Client: The target is a putative NAD(P)H nitroreductase from Pseudomonadota, possibly just one domain of it, and the binder is a 63-residue minibinder.
Target sequence: MDAIDALISRRSAIRLVDPAPSGQALEQILTAAARAPDHGKLRPWRFILIRGDDRKRLGAVFADAMLEQDPDAPEPLVEKRRQAPLRAPLIVTVAAKVDHTHPKIPAIEQIVAAGCAAQNIMVAAGALGFGCMWKTGAPAYDPAVKQALGLAETDEIVGFLYLGTEPTEPPQVRRPEAAEFATEWTAQAAGS
Starting design: MPEYLKELKKYSTKTLLYFIPHLEYEIYYEYADGPENGDPEDVKYLEQVKKAYEIFKKEREEQ

Folding the sequences together gives this model.
Amino acid sequence: MDAIDALISRRSAIRLVDPAPSGQALEQILTAAARAPDHGKLRPWRFILIRGDDRKRLGAVFADAMLEQDPDAPEPLVEKRRQAPLRAPLIVTVAAKVDHTHPKIPAIEQIVAAGCAAQNIMVAAGALGFGCMWKTGAPAYDPAVKQALGLAETDEIVGFLYLGTEPTEPPQVRRPEAAEFATEWTAQAAGS
Amino acid sequence: MPEYLKELKKYSTKTLLYFIPHLEYEIYYEYADGPENGDPEDVKYLEQVKKAYEIFKKEREEQ
């Protein structure tokens, strides 16, 4: 697939089933992720692969975190949260291990590097014929979820990337024109 | 009576109202790519909860 086509055609999956990326395909996806640009060569990204029954364990972590934050959460909402990781056969959690004491590279650049890695996962998965969706929500910012994943509170979960096969064609998504977000920087006119 | 109304009747109108913003957040804001990419089954459930809320709110006000 042409690289421009892969970038322009990128979309989020709605429904994901088996097979997940595995073997060489998964190695290629993670290799692409690790090729993200990285100020200071800090390698701040971490890729945590969750599949099979471990998705149920992640769901339990999400549900317990919800109840800890809101003990009055209605049971159907808690159960929906518990089931969320089962929506795809593979979850790649992308995190930034952030060095807040680095003398030169600010935290935002480290987090952005991990975000670029997450985007590369989506593009590479699409180019290999897989679907991906990138989710965040309350679990991404919850200290208990971070702890369960082996992350510090000062680290950032960039996203939970759900990966699998799309069983149906997703609906079309309208996208704004890129020119809406681009501005020529010029000298201000004199005499205003 | 639709099965979803039987399931939802056991919740108070306060609880149903609690569902709505949480479901909306999960459907439309947790996904990178906006509302069009919500799971159709989740959208259907949200619509069922909203409908149940309006039905049961009227019934309970008339009592």
């Amino acid at each position: 697939m042409d690289a421009i086509d892969a970038l322009i055609s990128r979309r989020s999956a709605i429904r994901l089933v088996d097979p997940a990326p595995s073997g060489q395909a998964l190695e290629q996806i993670l290799t692409a992720a690790a090729r993200a640009p990285d100020h200071g060569k800090l390698r701040p990204w971490r890729f945590i692969l969750i599949r099979g029954d471990d998705r149920k364990r992640l769901g339990a972590v999400f549900a317990d975190a919800m109840l800890e934050q809101d003990p009055d959460a209605p049971e159907p909402l808690v159960e929906k949260r518990r089931q969320a990781p089962l929506r795809a056969p593979l979850i790649v959690t992308v995190a930034a291990k952030v060095d807040h004491t680095h003398p030169k590279i600010p935290a935002i650049e480290q987090i952005v590097a991990a975000g670029c890695a997450a985007q590369n996962i989506m593009v590479a998965a699409g180019a290999l014929g897989f679907g991906c969706m990138w989710k965040t929500g309350a679990p991404a910012y919850d200290p208990a979820v971070k702890q369960a994943l082996g992350l510090a509170e000062t680290d950032e979960i960039v996203g939970f990337l759900y990966l699998g096969t799309e069983p149906t064609e997703p609906p079309q998504v309208r996208r704004p024109e890129a020119a809406e977000f681009a501005t020529e920087w010029t000298a201000q006119a004199a005499g205003s | 009576m639709p099965e979803y109304l039987k399931e939802l009747k056991k919740y108070s109108t306060k609880t149903l109202l609690y569902f709505i913003p949480h479901l909306e957040y999960e459907i439309y804001y947790e996904y990178a790519d906006g509302p069009e990419n919500g799971d159709p089954e989740d959208v259907k459930y949200l619509e069922q909860v909203k409908k149940a809320y309006e039905i049961f709110k009227k019934e309970r006000e008339e009592q």
How does this starting design sit on the target?

Consultant: Mostly through its second helix and the loop after it. Along the helix, the binder's Thr15, Tyr18, Phe19, His22 and Leu23 lie against a largely nonpolar patch of the target: Ala73, Pro74, Pro76 and Leu77. Tyr18 also hydrogen-bonds to the target's Asp70. Further along, the binder's Glu26 pairs with target Lys80 and Arg81, and its Glu30 with target Lys135. In the loop, Tyr31 reaches target Arg87, Ala32 makes backbone hydrogen bonds to target Ser12 and Trp134, and Asp33 forms salt bridges with target Arg10 and Arg175. Asp39 and Asp42 add more negative charge opposite target Arg15, Arg87 and Lys80. These structures and binding effects are all calculated, and only experiments could confirm them.

Client: So that is the baseline. The first candidate carries one swap on the second helix, Y25H. What does Tyr25 do there?

Consultant: It rests against the target's Gly137 and does little else. With histidine the predicted effect is close to nil, so the baseline stays. His25 only grazes Gly137. Nearby, the binder's Glu30 picks up a salt bridge with target Arg81, while Tyr31 loses its packing on target Lys135. Glycine has no side chain to grip, which may be why a smaller ring costs so little.

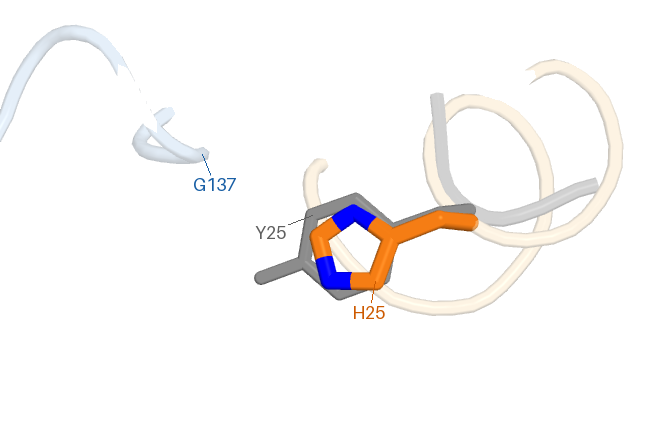
Close-up of Y25H beside the target's Gly137, with the old side chain in gray, the new one in orange and the target's residues in blue. Here and below, any dashes link polar atoms that lie close in one sampled model; some don't hold up in repeat predictions, and the text doesn't count them.

Client: The next candidate combines three swaps: F19K, E26D and E41D. What do those residues touch?

Consultant: Phe19 packs against target Pro74, Pro76 and Leu77; Glu26 pairs with target Lys80 and Arg81; Glu41 just skims target Arg15. The trio is a poorer predicted binder, and the baseline is unchanged. The model settles on no reliable placement for any of the three new side chains. A charged lysine looks ill suited to a nonpolar patch, but with three swaps at once the blame can't be assigned.

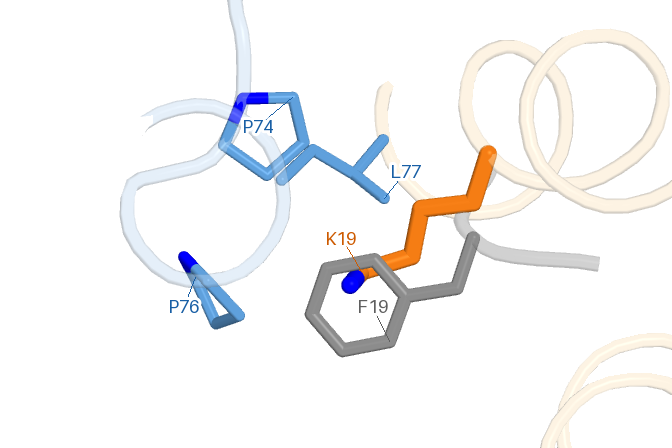
Close-up of F19K, with the target's Pro74, Pro76 and Leu77 drawn.

Client: Now a single swap in the loop before the third helix, D39N, which removes a charge.

Consultant: Asp39 forms salt bridges with the target's Arg15 and Arg87. Even so, the candidate is predicted to bind about as well as before, and the baseline holds. Asn39 gives up both salt bridges, and its side chain hydrogen-bonds to the backbone of target Ile14 instead. That new polar contact may make up for the lost charge pairing.

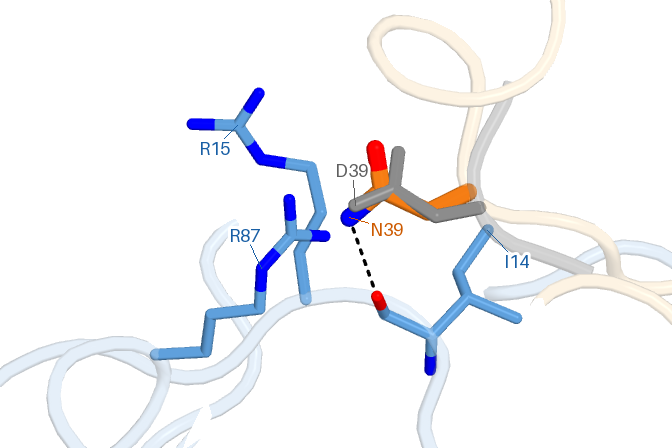
Close-up of D39N, with the target's Ile14, Arg15 and Arg87 drawn.

Client: Another three together: L23I, A32E and D42E. Two of them keep the character of the original residue.

Consultant: Leu23 packs on target Leu77 and Lys80. Ala32 hydrogen-bonds through its backbone to target Ser12 and Trp134 and also packs on Trp134. Asp42 pairs with target Lys80. This candidate ranks worse in the predictions, so nothing carries forward. None of the three new residues gets a trustworthy position, so the contacts can't explain the drop or say which swap matters.

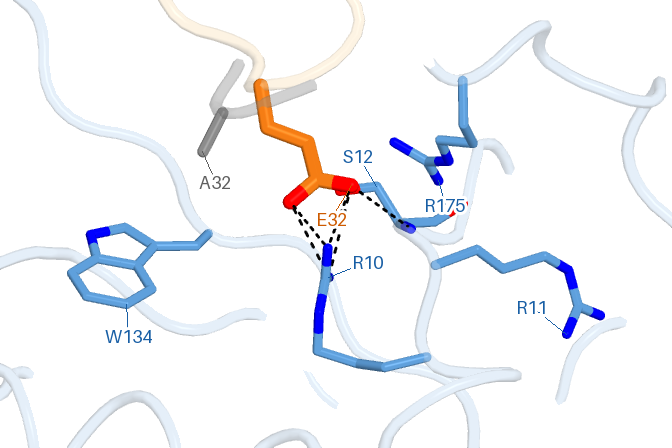
Close-up of A32E, with the target's Arg10, Arg11, Ser12, Trp134 and Arg175 drawn.

Client: What about D33L, on its own in the loop?

Consultant: Asp33 forms salt bridges with two target arginines, Arg10 and Arg175, and hydrogen-bonds to target Ser12. Leucine here is predicted to weaken binding, and the baseline stays. The model finds no dependable placement for Leu33. The likely reason is simple: a nonpolar side chain can't pair with two positive charges.

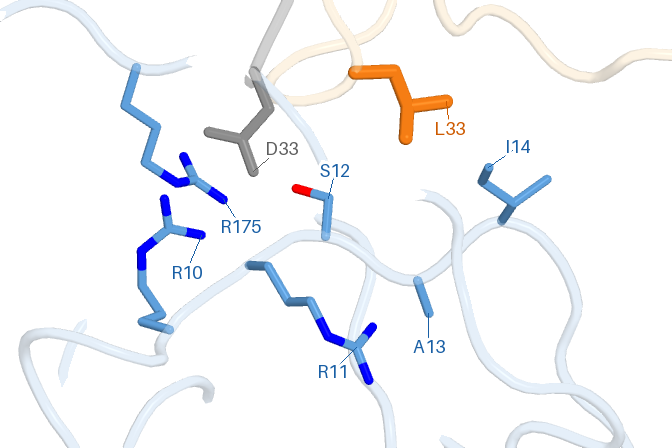
Close-up of D33L, with the target's Arg10, Arg11, Ser12, Ala13, Ile14 and Arg175 drawn.

Client: The next candidate brings E26D, E30Y and D33E. At position 33 the charge survives on a longer side chain.

Consultant: In the baseline, Glu26 pairs with target Lys80 and Arg81. Glu30 pairs with target Lys135, packs on Lys135 and Gly137, and shares a backbone hydrogen bond with target Thr136. Asp33 holds target Arg10, Arg175 and Ser12. The predicted effect of the set is negative, and the baseline doesn't move. All three new side chains are left without a clear position. Replacing Glu30 with tyrosine removes a negative charge near Lys135, which may contribute, but the set can't be untangled.

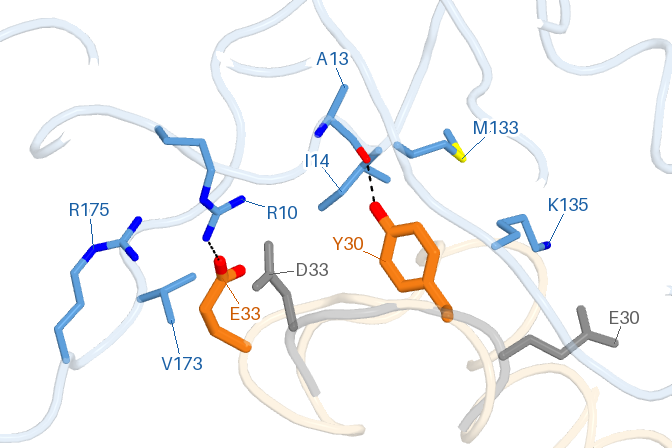
Close-up of E30Y and D33E, with the target's Arg10, Ala13, Ile14, Met133, Lys135, Val173 and Arg175 drawn.

Client: Then H22I, E26D and D33Y, again as a set.

Consultant: His22 packs on target Leu77, while Glu26 and Asp33 make the charge pairs already described. The set is expected to hurt binding, so the baseline remains. Once more the model can't place the new residues with any certainty. Tyr33, like Leu33, carries no negative charge for target Arg10 and Arg175, a plausible part of the loss, though the other two swaps may share in it.

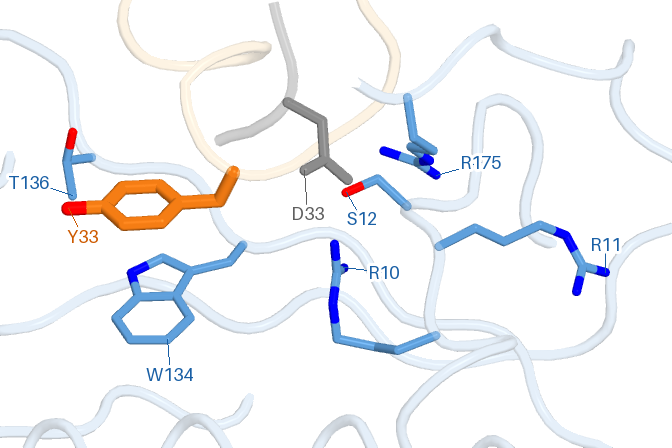
Close-up of D33Y, with the target's Arg10, Arg11, Ser12, Trp134, Thr136 and Arg175 drawn.

Client: A32F puts a large ring where there is only a methyl group. What happens?

Consultant: Ala32 works mainly through its backbone, bonded to target Ser12 and Trp134, with some packing on Trp134. The swap makes no real difference to predicted binding, and the baseline is kept. Phe32 keeps the backbone bond with Trp134 and packs on both Trp134 and Thr136. Its own bond to Ser12 goes, but the backbone of the neighbouring Asp33 gains one. Since the backbone does much of the work, the side chain may matter less.

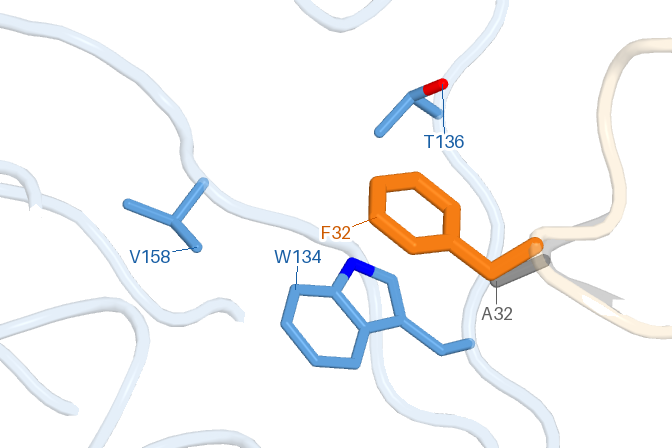
Close-up of A32F, with the target's Trp134, Thr136 and Val158 drawn.

Client: Back to the second helix, with H22M alone.

Consultant: His22 has one contact, packing on target Leu77. The candidate comes out level with the baseline, which stays. Met22 packs on the same leucine, so the contact is simply replaced by a similar one.

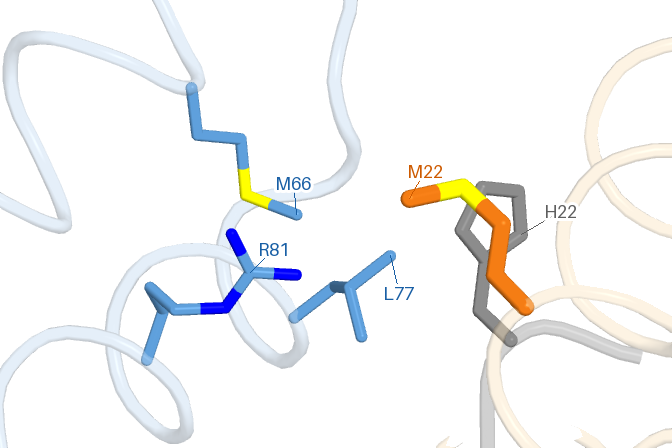
Close-up of H22M, with the target's Met66, Leu77 and Arg81 drawn.

Client: And E41Q, on the third helix?

Consultant: Glu41 only brushes the target's Arg15. Predicted binding is essentially unchanged, and the baseline stands. Gln41 packs on Arg15 somewhat more firmly. The old residue makes no salt bridge there, so losing its charge probably costs little.

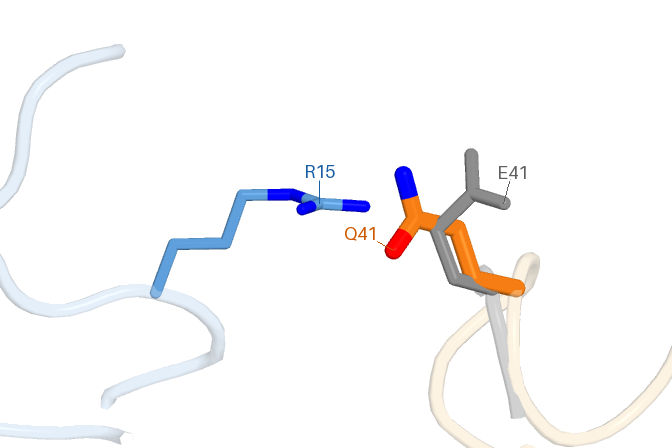
Close-up of E41Q, with the target's Arg15 drawn.

Client: Position 22 again, this time with a charge: H22E.

Consultant: The residue being replaced is still His22, against target Leu77. The predictions show no meaningful shift, so the baseline is untouched. Glu22 also packs on Leu77. With histidine, methionine and glutamate all coming out level, this spot seems to ask little of its side chain.

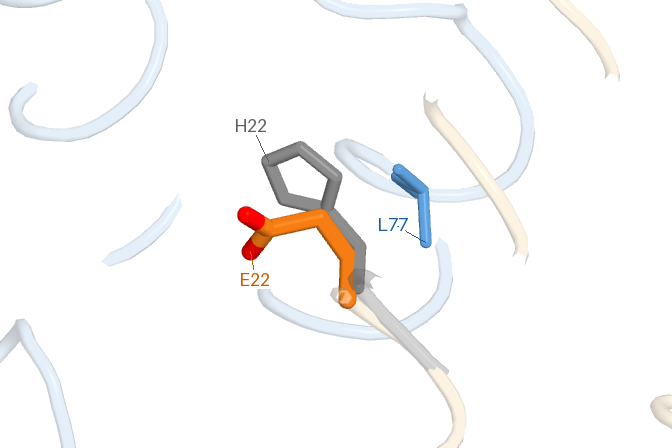
Close-up of H22E, with the target's Leu77 drawn.

Client: T15E sits at the start of the same helix. What is at stake?

Consultant: Thr15 packs on the target's Pro74. The swap is predicted to strengthen binding, and T15E joins the baseline. Oddly, Glu15 holds no steady contact with the target, so the contacts don't explain the gain.

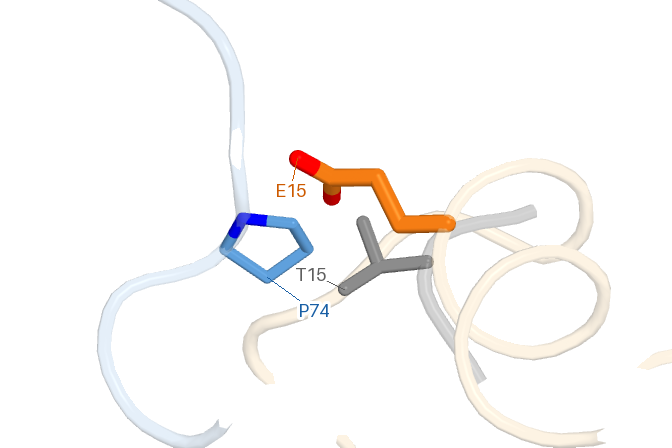
Close-up of T15E, with the target's Pro74 drawn.

Client: With Glu15 in place, the next candidate is F19M.

Consultant: Phe19 lies on target Pro74, Pro76 and Leu77. The methionine version is a better predicted binder, so F19M is carried forward too. Met19 touches the same three residues. Around it, the binder's Glu15 now packs on Pro74, and Tyr18 gains packing on target Asp70 and Ala73. A slimmer, more flexible nonpolar side chain may cover the patch while leaving its neighbours room.

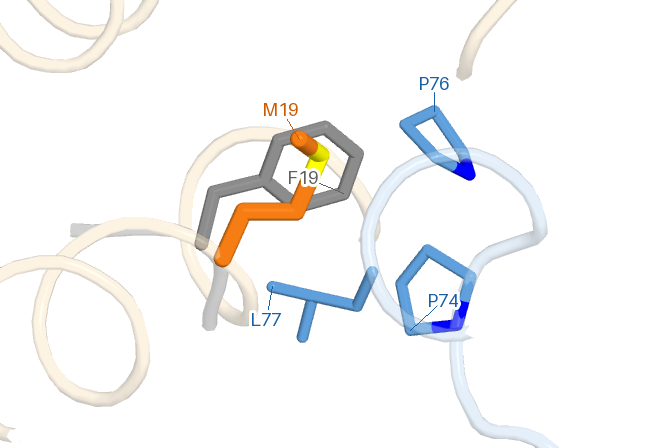
Close-up of F19M, with the target's Pro74, Pro76 and Leu77 drawn.

Client: Now three at once: H22F, E30N and Y31N.

Consultant: In the current baseline, His22 packs on target Leu77. Glu30 shares a backbone bond with target Thr136 and packs on Thr136 and Gly137. Tyr31's side chain bonds to the backbone of target Ala13 and packs on Met133 and Lys135. Together the swaps rank better in the predictions, and all three enter the baseline. Phe22 reaches target Met66, Leu77 and Arg81. Asn30's side chain bonds to the backbone of Thr136 and Gly137, and Asn31 keeps the bond to Ala13. There are losses too, including the salt bridge from the binder's Glu26 to target Lys80. Phe22's wider nonpolar contact may help, but the gain belongs to the trio.

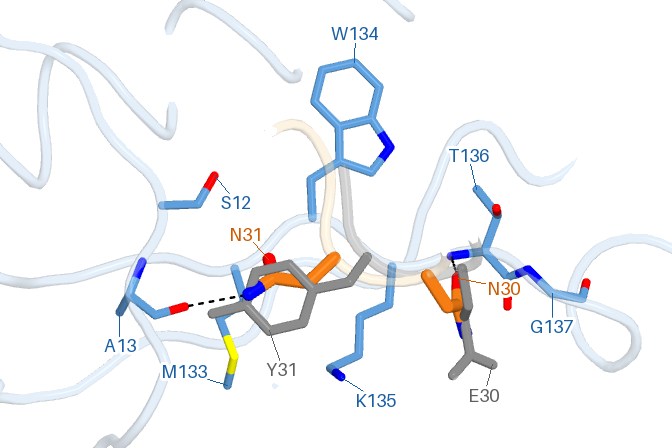
Close-up of E30N and Y31N, with the target's Ser12, Ala13, Met133, Trp134, Lys135, Thr136 and Gly137 drawn.

Client: E36D shortens an acidic side chain in the loop.

Consultant: Glu36 has no lasting contact with the target. The predicted effect is neutral, and the baseline stays put. Asp36 has no lasting contact either, which fits the flat result.

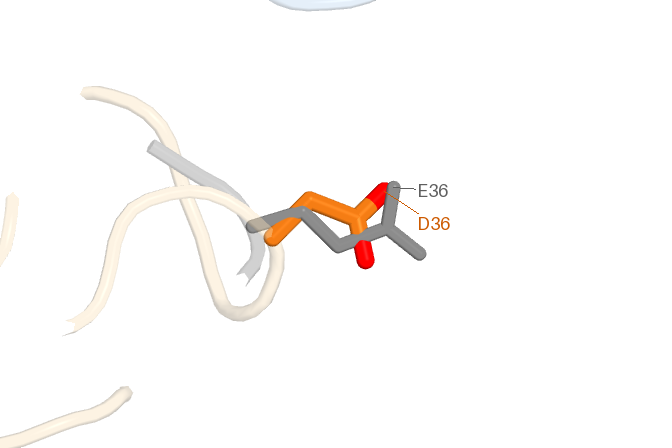
Close-up of E36D, where no target residue lies close enough to be drawn.

Client: Position 19 once more: M19W.

Consultant: Met19 covers target Pro74, Pro76 and Leu77. Tryptophan makes a far poorer predicted binder, and the baseline keeps Met19. Trp19 still packs on all three residues, but the binder's Glu15 loses Pro74, and Tyr18 loses both its hydrogen bond to target Asp70 and its packing on Pro74. The bulky ring system probably crowds its neighbours.

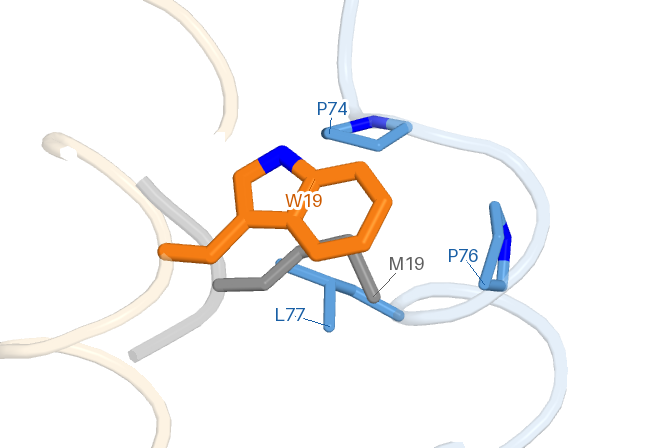
Close-up of M19W, with the target's Pro74, Pro76 and Leu77 drawn.

Client: Which design is the overall best, then?

Consultant: The baseline as it now stands, with T15E, F19M, H22F, E30N and Y31N. It is a far better predicted binder than the starting design.
Final design: MPEYLKELKKYSTKELLYMIPFLEYEIYYNNADGPENGDPEDVKYLEQVKKAYEIFKKEREEQ

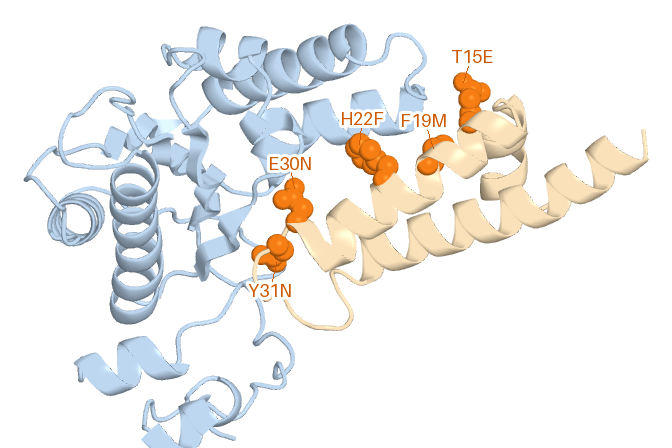
The whole final complex, with the target in pale blue, the binder in pale orange and the side chains that differ from the start as orange spheres.

Client: What does this target want from a binder?

Consultant: The predictions favor a nonpolar helix face on target Pro74, Pro76 and Leu77, followed by a loop that offers negative charge to target Arg10 and Arg175. Position 19 matters most clearly: it wants a nonpolar side chain that is flexible and not too bulky. Methionine beats phenylalanine, tryptophan does far worse, and lysine appears only in a losing set.

Position 33 favors aspartate. Leucine alone hurts, and the sets with glutamate or tyrosine there also lose, though glutamate is never tested by itself.

Position 22 is tolerant. Phenylalanine there arrives with Asn30 and Asn31, whose side chains bond to the target's backbone, so that trio is best kept together. Glutamate at position 15 is favored over threonine, for reasons the contacts leave open.

Positions 25, 32, 36, 39 and 41 each accept the single swap tried there, although glutamate at 32 and aspartate at 41 appear in losing sets. Shortening Glu26 to aspartate is best avoided for now: it occurs in three losing sets, but never alone, so its own effect is unknown.

The broader lesson is to judge a swap by its neighbours as well as its own contacts. Trp19 keeps every contact Met19 has, and is still predicted to bind far worse.